# Mutating a nanobody against an imelysin-like protein

A helix-borne glutamate, touched by several binder residues at once, marks the site studied here. The target is an imelysin-like domain-containing protein from Gammaproteobacteria, and the binder is a 121-residue nanobody.

Target sequence: MKKIVISLFSILILTTNTSFADKEIQPYSKDTCQEIYNAIGTFLVLADINWKEKNEEKALFYSSASANYATIYETVCKD

Starting nanobody: QVQLVESGGGLVQPGGSLRLSCAASGFNFNGQPMYWVRQPPGKGLEWVSGIIYKLRLNIYADSVEGRFTIIRDNDKKMVYLQMTSLKTEDTAVYYCAKGQPRLDETADGYEGQGTQVTVSS

Here is the predicted structure of the unmutated complex.
């Protein structure tokens, strides 16, 4: 009884599935992640400074930076 | 114990240059943004410059951009503030700090004693 064909086909499927599951996201070091986390707070403070000074362009820039780095932190630093 | 020791302040004429130094110890220096604040005479604290080393971001207040340069040496755990084209308005006590800016505190809330910069004719 030839069951070898089913076994070989199952092996090939598992190999290709492993390739499809690979991710290219590289984790940052603990030091880099700690610095990113603290940078989110720094950008929020800089946004507040510029809002109070009526510099809308820089205030929006720093508000966006804080949001973008919060997203980066969630993606590459949180498990 | 966290220690931040500022030095390099002094008396300088307008247009002059100074380099401030900050020696850091007692914390994970590589994981912290570093920044300078200053307190002009009779005024509150003012954020001057910050560096987020791993992100290659050097950030300056508008009043000092183009004149001051923040520099960081992670191996020596040092932060510097290279000041050029100094103005009388730059007269202040300068403090080095870590992490997030804390501008709603008095200077007593900062780790170091600060370093006095006086720009006068």
């Amino acid at each position: 009884m030839k069951k070898i064909v089913i076994s070989l086909f199952s092996i090939l499927i598992l190999t290709t599935n492993t390739s499809f599951a690979d991710k290219e996201i590289q984790p940052y070091s603990k030091d880099t992640c700690q610095e990113i986390y603290n940078a989110i707070g720094t950008f929020l403070v800089l946004a507040d400074i510029n809002w109070k000074e009526k510099n809308e362009e820089k205030a929006l820039f720093y508000s966006s930076a804080s949001a973008n780095y919060a997203t980066i932190y969630e993606t590459v630093c949180k498990d | 114990q966290v220690q931040l020791v500022e030095s390099g302040g002094g008396l300088v004429q307008p247009g002059g240059s100074l380099r401030l130094s900050c020696a850091a110890s007692g914390f994970n220096f590589n994981g912290q943004p570093m920044y300078w604040v200053r307190q002009p005479p009779g005024k509150g604290l003012e954020w001057v410059s910050g560096i987020i080393y791993k992100l290659r971001l050097n950030i300056y207040a508008d009043s000092v951009e183009g004149r001051f340069t923040i520099i960081r040496d992670n191996d020596k755990k040092m932060v510097y503030l290279q000041m050029t084209s100094l103005k009388t308005e730059d007269t202040a006590v300068y403090y080095c700090a870590k992490g997030q800016p804390r501008l709603d505190e008095t200077a007593d809330g900062y780790e170091g004693q600060g370093t006095q910069v006086t720009v006068s004719s």

All structures and binding outcomes here are predictions, with no experiment behind them. Numbering is sequential along each chain, not an antibody scheme. Target residues are always labelled as such; all others are the nanobody's. Each round mutates the baseline, the best design so far.

1. G99 grazes target T42, and L103 rests against target I49. Would G99Q/L103Y make binding worse or better? Prediction: worse, so the baseline stays. No reliable bound arrangement emerges. Both side chains grow, so crowding is plausible, but neither can be singled out.

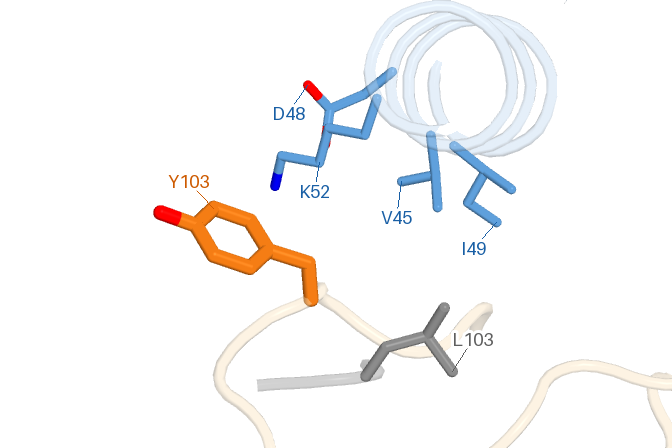
L103Y is overlaid on the earlier pose near target V45 and I49, with the old side chain gray, the new one orange and target residues blue. Dashes in these pictures mark polar contacts in a single prediction; the description keeps to bonds found in a majority of the models.

2. N30 lies against target D31. Would the N30G variant bind more weakly than the baseline, or more strongly? Prediction: probably neither, and the baseline stays. Glycine only brushes target D31 and E35, and contacts with target I36 and K58 lapse elsewhere. The asparagine side chain seems to contribute little.

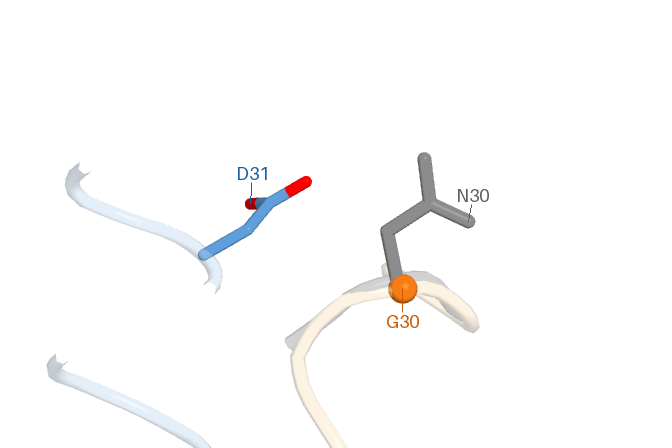
N30G is shown beside target D31.

3. Y53 makes a backbone hydrogen bond with target E35, while L103 touches target I49. Is Y53N/L103F positive, negative or null for affinity? Prediction: negative, most likely, and both are dropped. The variant cannot be placed with confidence, so no contacts explain the loss.

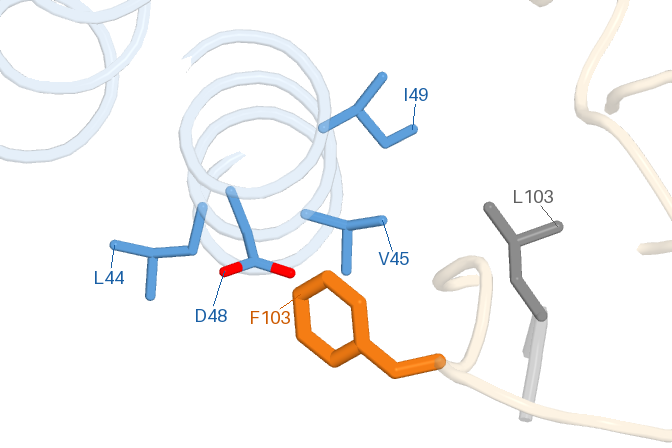
L103F is overlaid on the earlier pose near target V45 and I49.

4. L57 leans on target F43. Does L57W strengthen, weaken or preserve binding? Prediction: it greatly strengthens binding and becomes the baseline. Tryptophan keeps target F43, reaches target F61 and hydrogen-bonds to target Y69; I59 also gains target F43. A broad ring with an NH donor probably suits this aromatic patch, outweighing lost contacts from Q32 and P33.

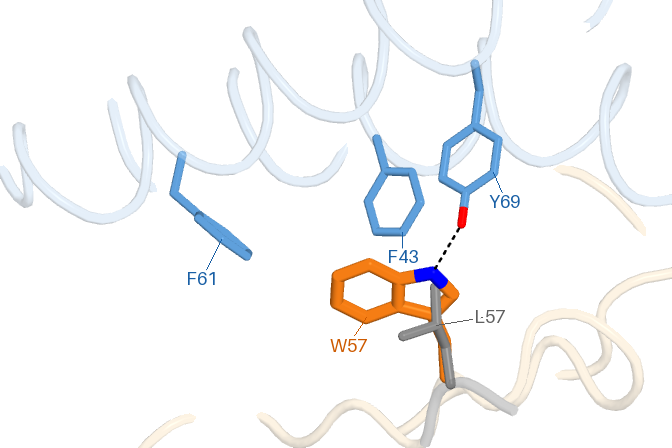
L57W is shown among target F43, F61 and Y69.

5. N30 touches target D31, and W57 engages target F43, F61 and Y69. How does N30S/W57L affect the bound state? Prediction: it is strongly destabilised, and the baseline stays. Serine hydrogen-bonds to target D31, but leucine retains only target F43. Undoing round 4 probably accounts for most of the loss.

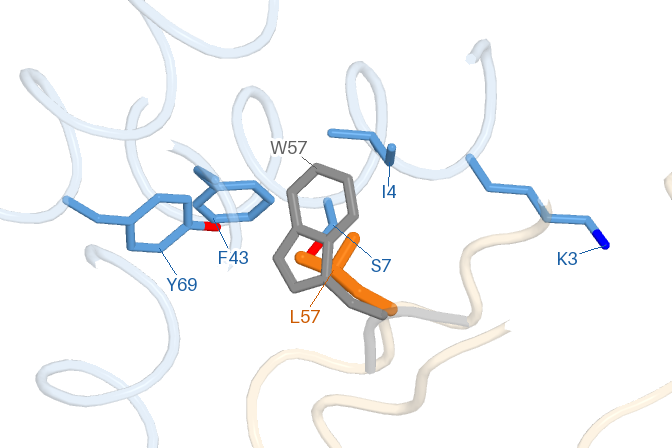
W57L is shown near target F43 and Y69, with the old binder overlaid on the new pose.

6. Y53 has its backbone bond with target E35, and W57 spans the aromatic patch. Would Y53K/W57L make binding worse or better? Prediction: far worse, so both are dropped. Lysine preserves the backbone bond, but leucine merely skims target F43 and Y69, and I52 and I59 lose target F43. The missing tryptophan is again the likely cause.

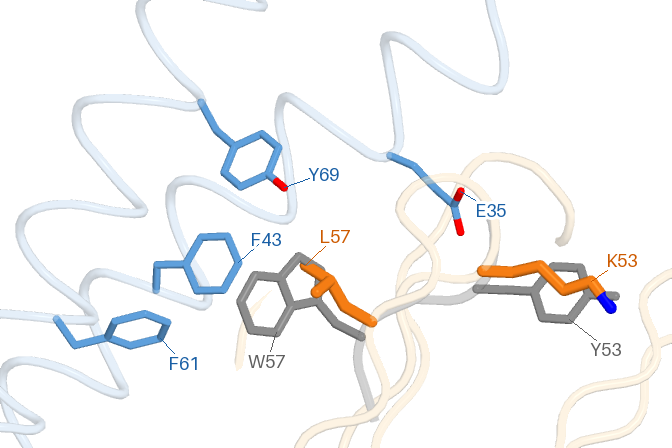
W57L and Y53K are shown with target E35, F43, F61 and Y69.

7. P33 sits against target N38. Would the P33H variant bind more weakly or more strongly? Prediction: much more weakly, most likely, and it is discarded. No dependable pose is found. A histidine ring may be too bulky this close to the target helix.

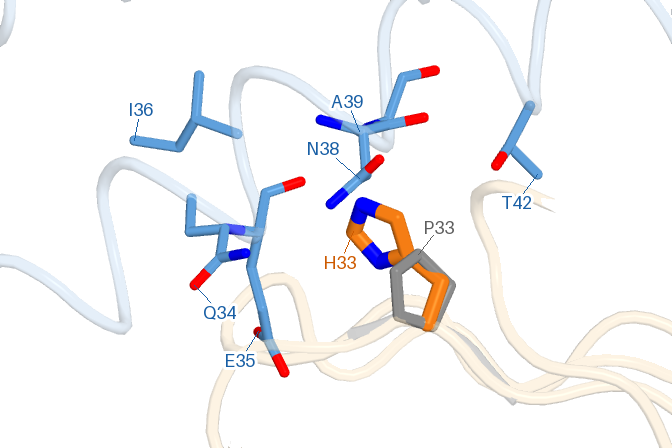
P33H is overlaid on the earlier pose near target E35, N38 and A39.

8. G31 hydrogen-bonds to target E35, backbone to backbone, and I59 touches target F43 and L46. Is G31Y/I59M positive, negative or null for affinity? Prediction: negative, most likely, so the baseline stays. Methionine adds target Y62, while tyrosine trades the backbone bond for packing against target D31 and T32. N28 loses target Q34, and K54 loses target T32. Disruption around position 31 may outweigh gains elsewhere, though the mutations are not separated.

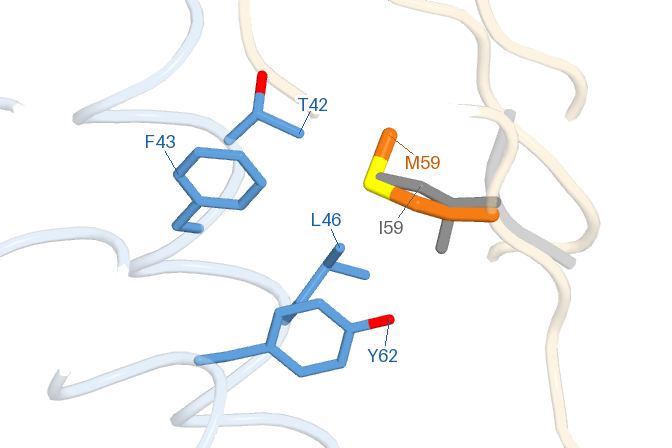
I59M is shown with target F43, L46 and Y62.

9. Y53 has a backbone bond with target E35, and P101 rests on target T42 and V45. Does Y53I/P101Q strengthen, weaken or preserve binding? Prediction: it sharply weakens binding and is dropped. No trustworthy complex results. Losing proline's rigidity could loosen its loop, but either mutation may be responsible.

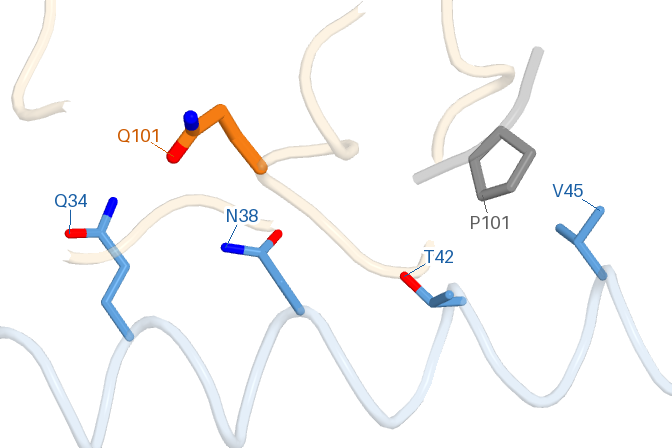
P101Q is overlaid on the earlier pose near target T42 and V45.

10. Q100 touches target G41. How does Q100V affect the bound state? Prediction: it is stabilised, and V100 joins W57 in the baseline. Valine contacts target N38 and G41, while Q32 and D62 gain hydrogen bonds to target N38 and N55, respectively. A compact, branched side chain probably fits the shallow surface that glycine leaves on the helix.

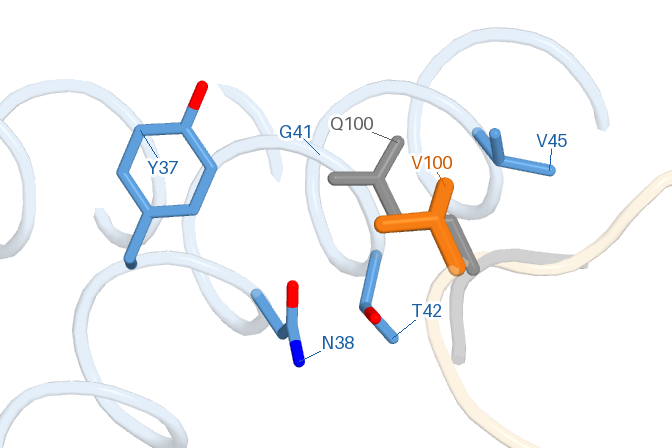
Q100V is shown with target N38, G41 and T42.

11. G31 now lightly touches target D31, Q34, E35 and N38, and G99 grazes target T42. Would G31T/G99L make binding worse or better? Prediction: far worse, so both glycines stay. The variant has no convincing placement. Either position may need glycine's small size or backbone freedom.

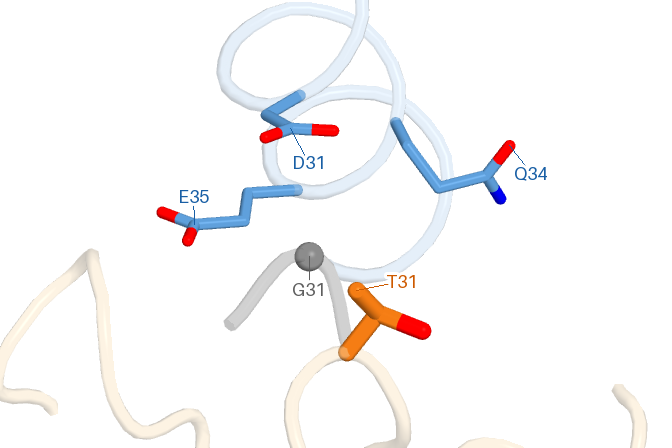
G31T is shown with target D31, Q34 and E35.

12. G31 skims that same stretch of target helix. Would the G31R variant bind more weakly or more strongly? Prediction: much more weakly, most likely, and it is discarded. Arginine forms a salt bridge with target D31, packs against target Q34 and makes a backbone bond with target N38. However, N28 loses its hydrogen bonds to target D31 and Q34. The new contacts may be worth less than those they displace.

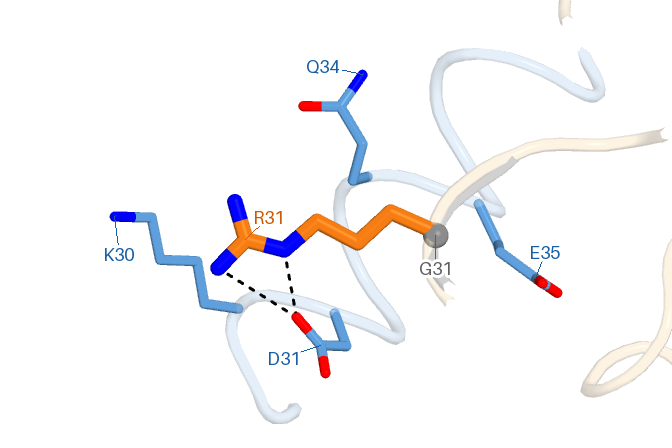
G31R is shown near target D31 and Q34, with the old binder overlaid on the new pose.

13. K54 lies along target D31, T32 and E35, with a backbone bond to the last. Is K54Q positive, negative or null for affinity? Prediction: null, most likely, so the baseline stays. Glutamine keeps only the packing and backbone bond with target E35, suggesting that lysine's charge and other contacts add little.

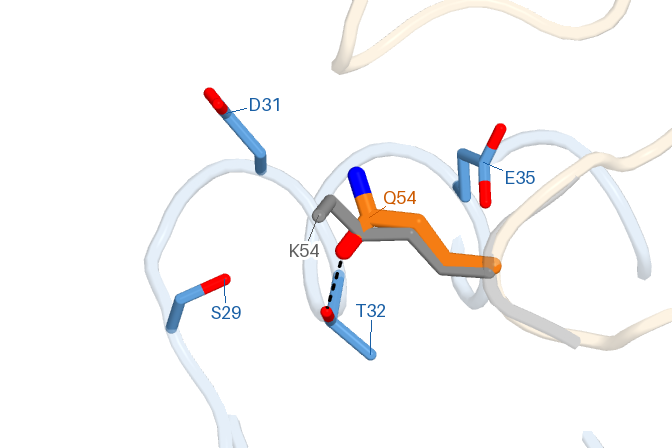
K54Q is shown with target D31, T32 and E35.

14. P33 touches target N38, and K54 touches target D31, T32 and E35. Does P33A/K54R strengthen, weaken or preserve binding? Prediction: it strengthens binding, and both mutations enter the baseline. Alanine adds a backbone hydrogen bond to target N38, plausibly through the NH that proline lacks. Arginine adds a salt bridge to target D31. I52 and L55 also gain contacts, while N28, Q32 and W47 give some up. Either mutation, or both, could supply the benefit.

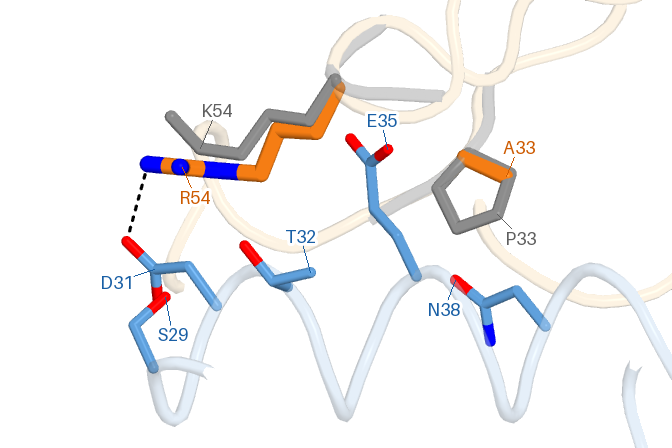
K54R and P33A are shown near target D31, E35 and N38, with the old binder overlaid on the new pose.

15. A33 meets target N38 through packing and a backbone bond. How does A33G affect the bound state? Prediction: it is destabilised, so alanine stays. Glycine keeps the bond but loses the packing. Alanine's methyl probably fills a small space and may steady the backbone.

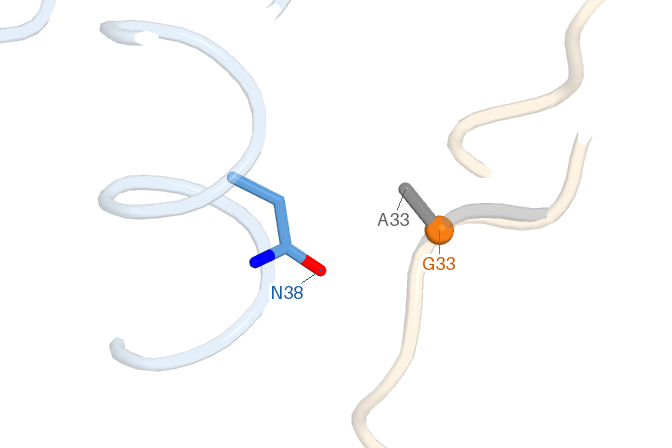
A33G is shown beside target N38.

16. I52 nestles among target E35, A39, T42 and F43, and V100 touches target N38 and G41. Would I52H/V100T make binding worse or better? Prediction: far worse, and both are dropped. No reliable pose emerges. Both mutations bring polarity to packing positions, a possible cost that cannot be assigned to either alone.

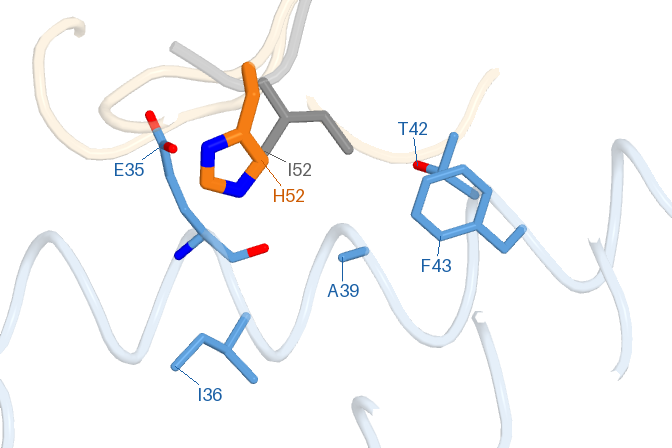
I52H is overlaid on the earlier pose near target E35, A39, T42 and F43.

17. G99 brushes target N38 and T42. Would G99L alone bind more weakly or more strongly? Prediction: much more weakly, most likely, so glycine stays. Leucine finds no lasting target contact. Y35 gains a hydrogen bond to target T42, but I52, V100 and P101 lose target F43, N38 and T42, respectively. Bulk here probably shifts the neighbours, which also fits rounds 1 and 11.

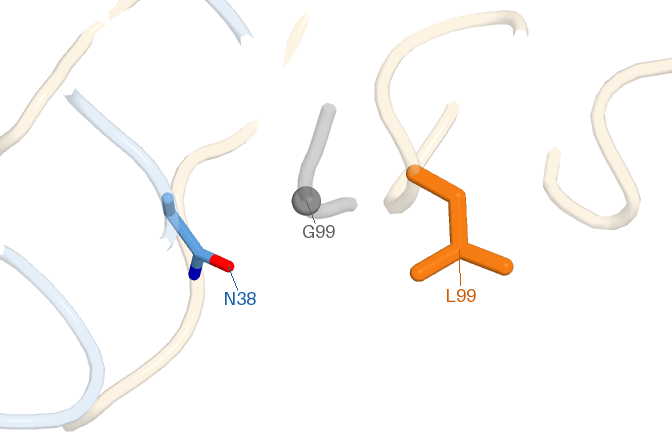
G99L is shown beside target N38.

18. W57 lies against target F43 and F61 and hydrogen-bonds to target Y69. Is W57P positive, negative or null for affinity? Prediction: strongly negative, most likely, and tryptophan stays. Proline holds no steady contact, and I52, Y53 and R54 each lose an interaction. It probably both vacates the aromatic patch and distorts the loop.

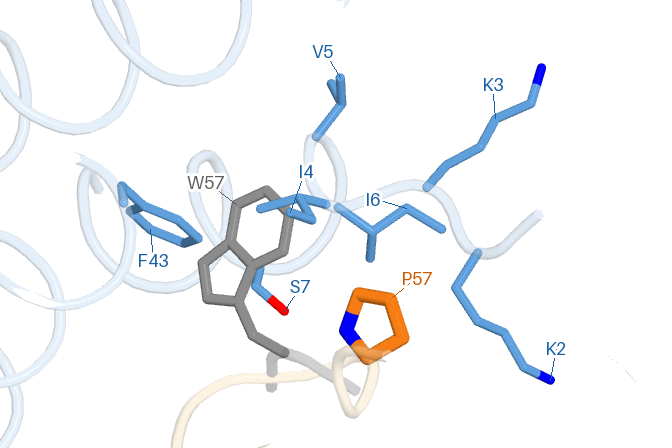
W57P is shown with target F43 and the target segment K2 to S7.

The best design is that of round 14, carrying P33A/K54R/L57W/Q100V, and it is predicted to bind far better than the start.

Final nanobody: QVQLVESGGGLVQPGGSLRLSCAASGFNFNGQAMYWVRQPPGKGLEWVSGIIYRLRWNIYADSVEGRFTIIRDNDKKMVYLQMTSLKTEDTAVYYCAKGVPRLDETADGYEGQGTQVTVSS

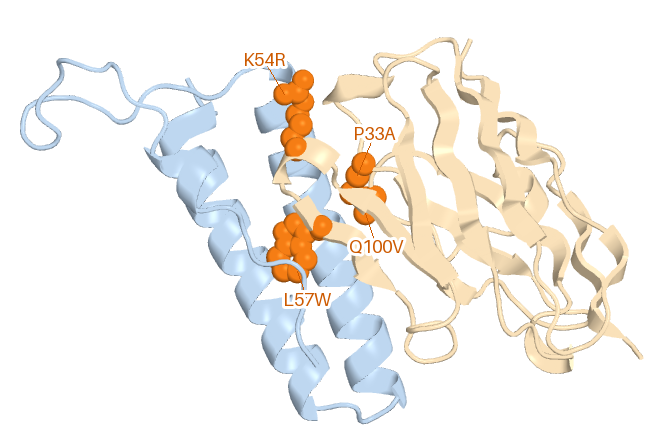
The final complex is shown with the target pale blue, the binder pale orange and side chains that differ from the start as orange spheres.

Against this target, the predictions most clearly favor tryptophan at 57, spanning target F43, F61 and Y69. They favor compact valine at 100 against target N38 and G41, and alanine at 33 together with arginine at 54, facing target N38 and D31 respectively. Positions 53 to 55 hold target E35 through backbone hydrogen bonds. Nonpolar packing from W47, I52, L55, I59, P101 and L103 supports the modelled interface, as do polar links from N28 to target D31 and from D62 to target K58, though none of these residues is tested alone.

The predictions also favor keeping glycine at 31 and 99, and avoiding leucine or proline at 57 and histidine or glycine at 33. They reward added bulk on the aromatic patch, but not where it appears to displace a neighbour's contacts.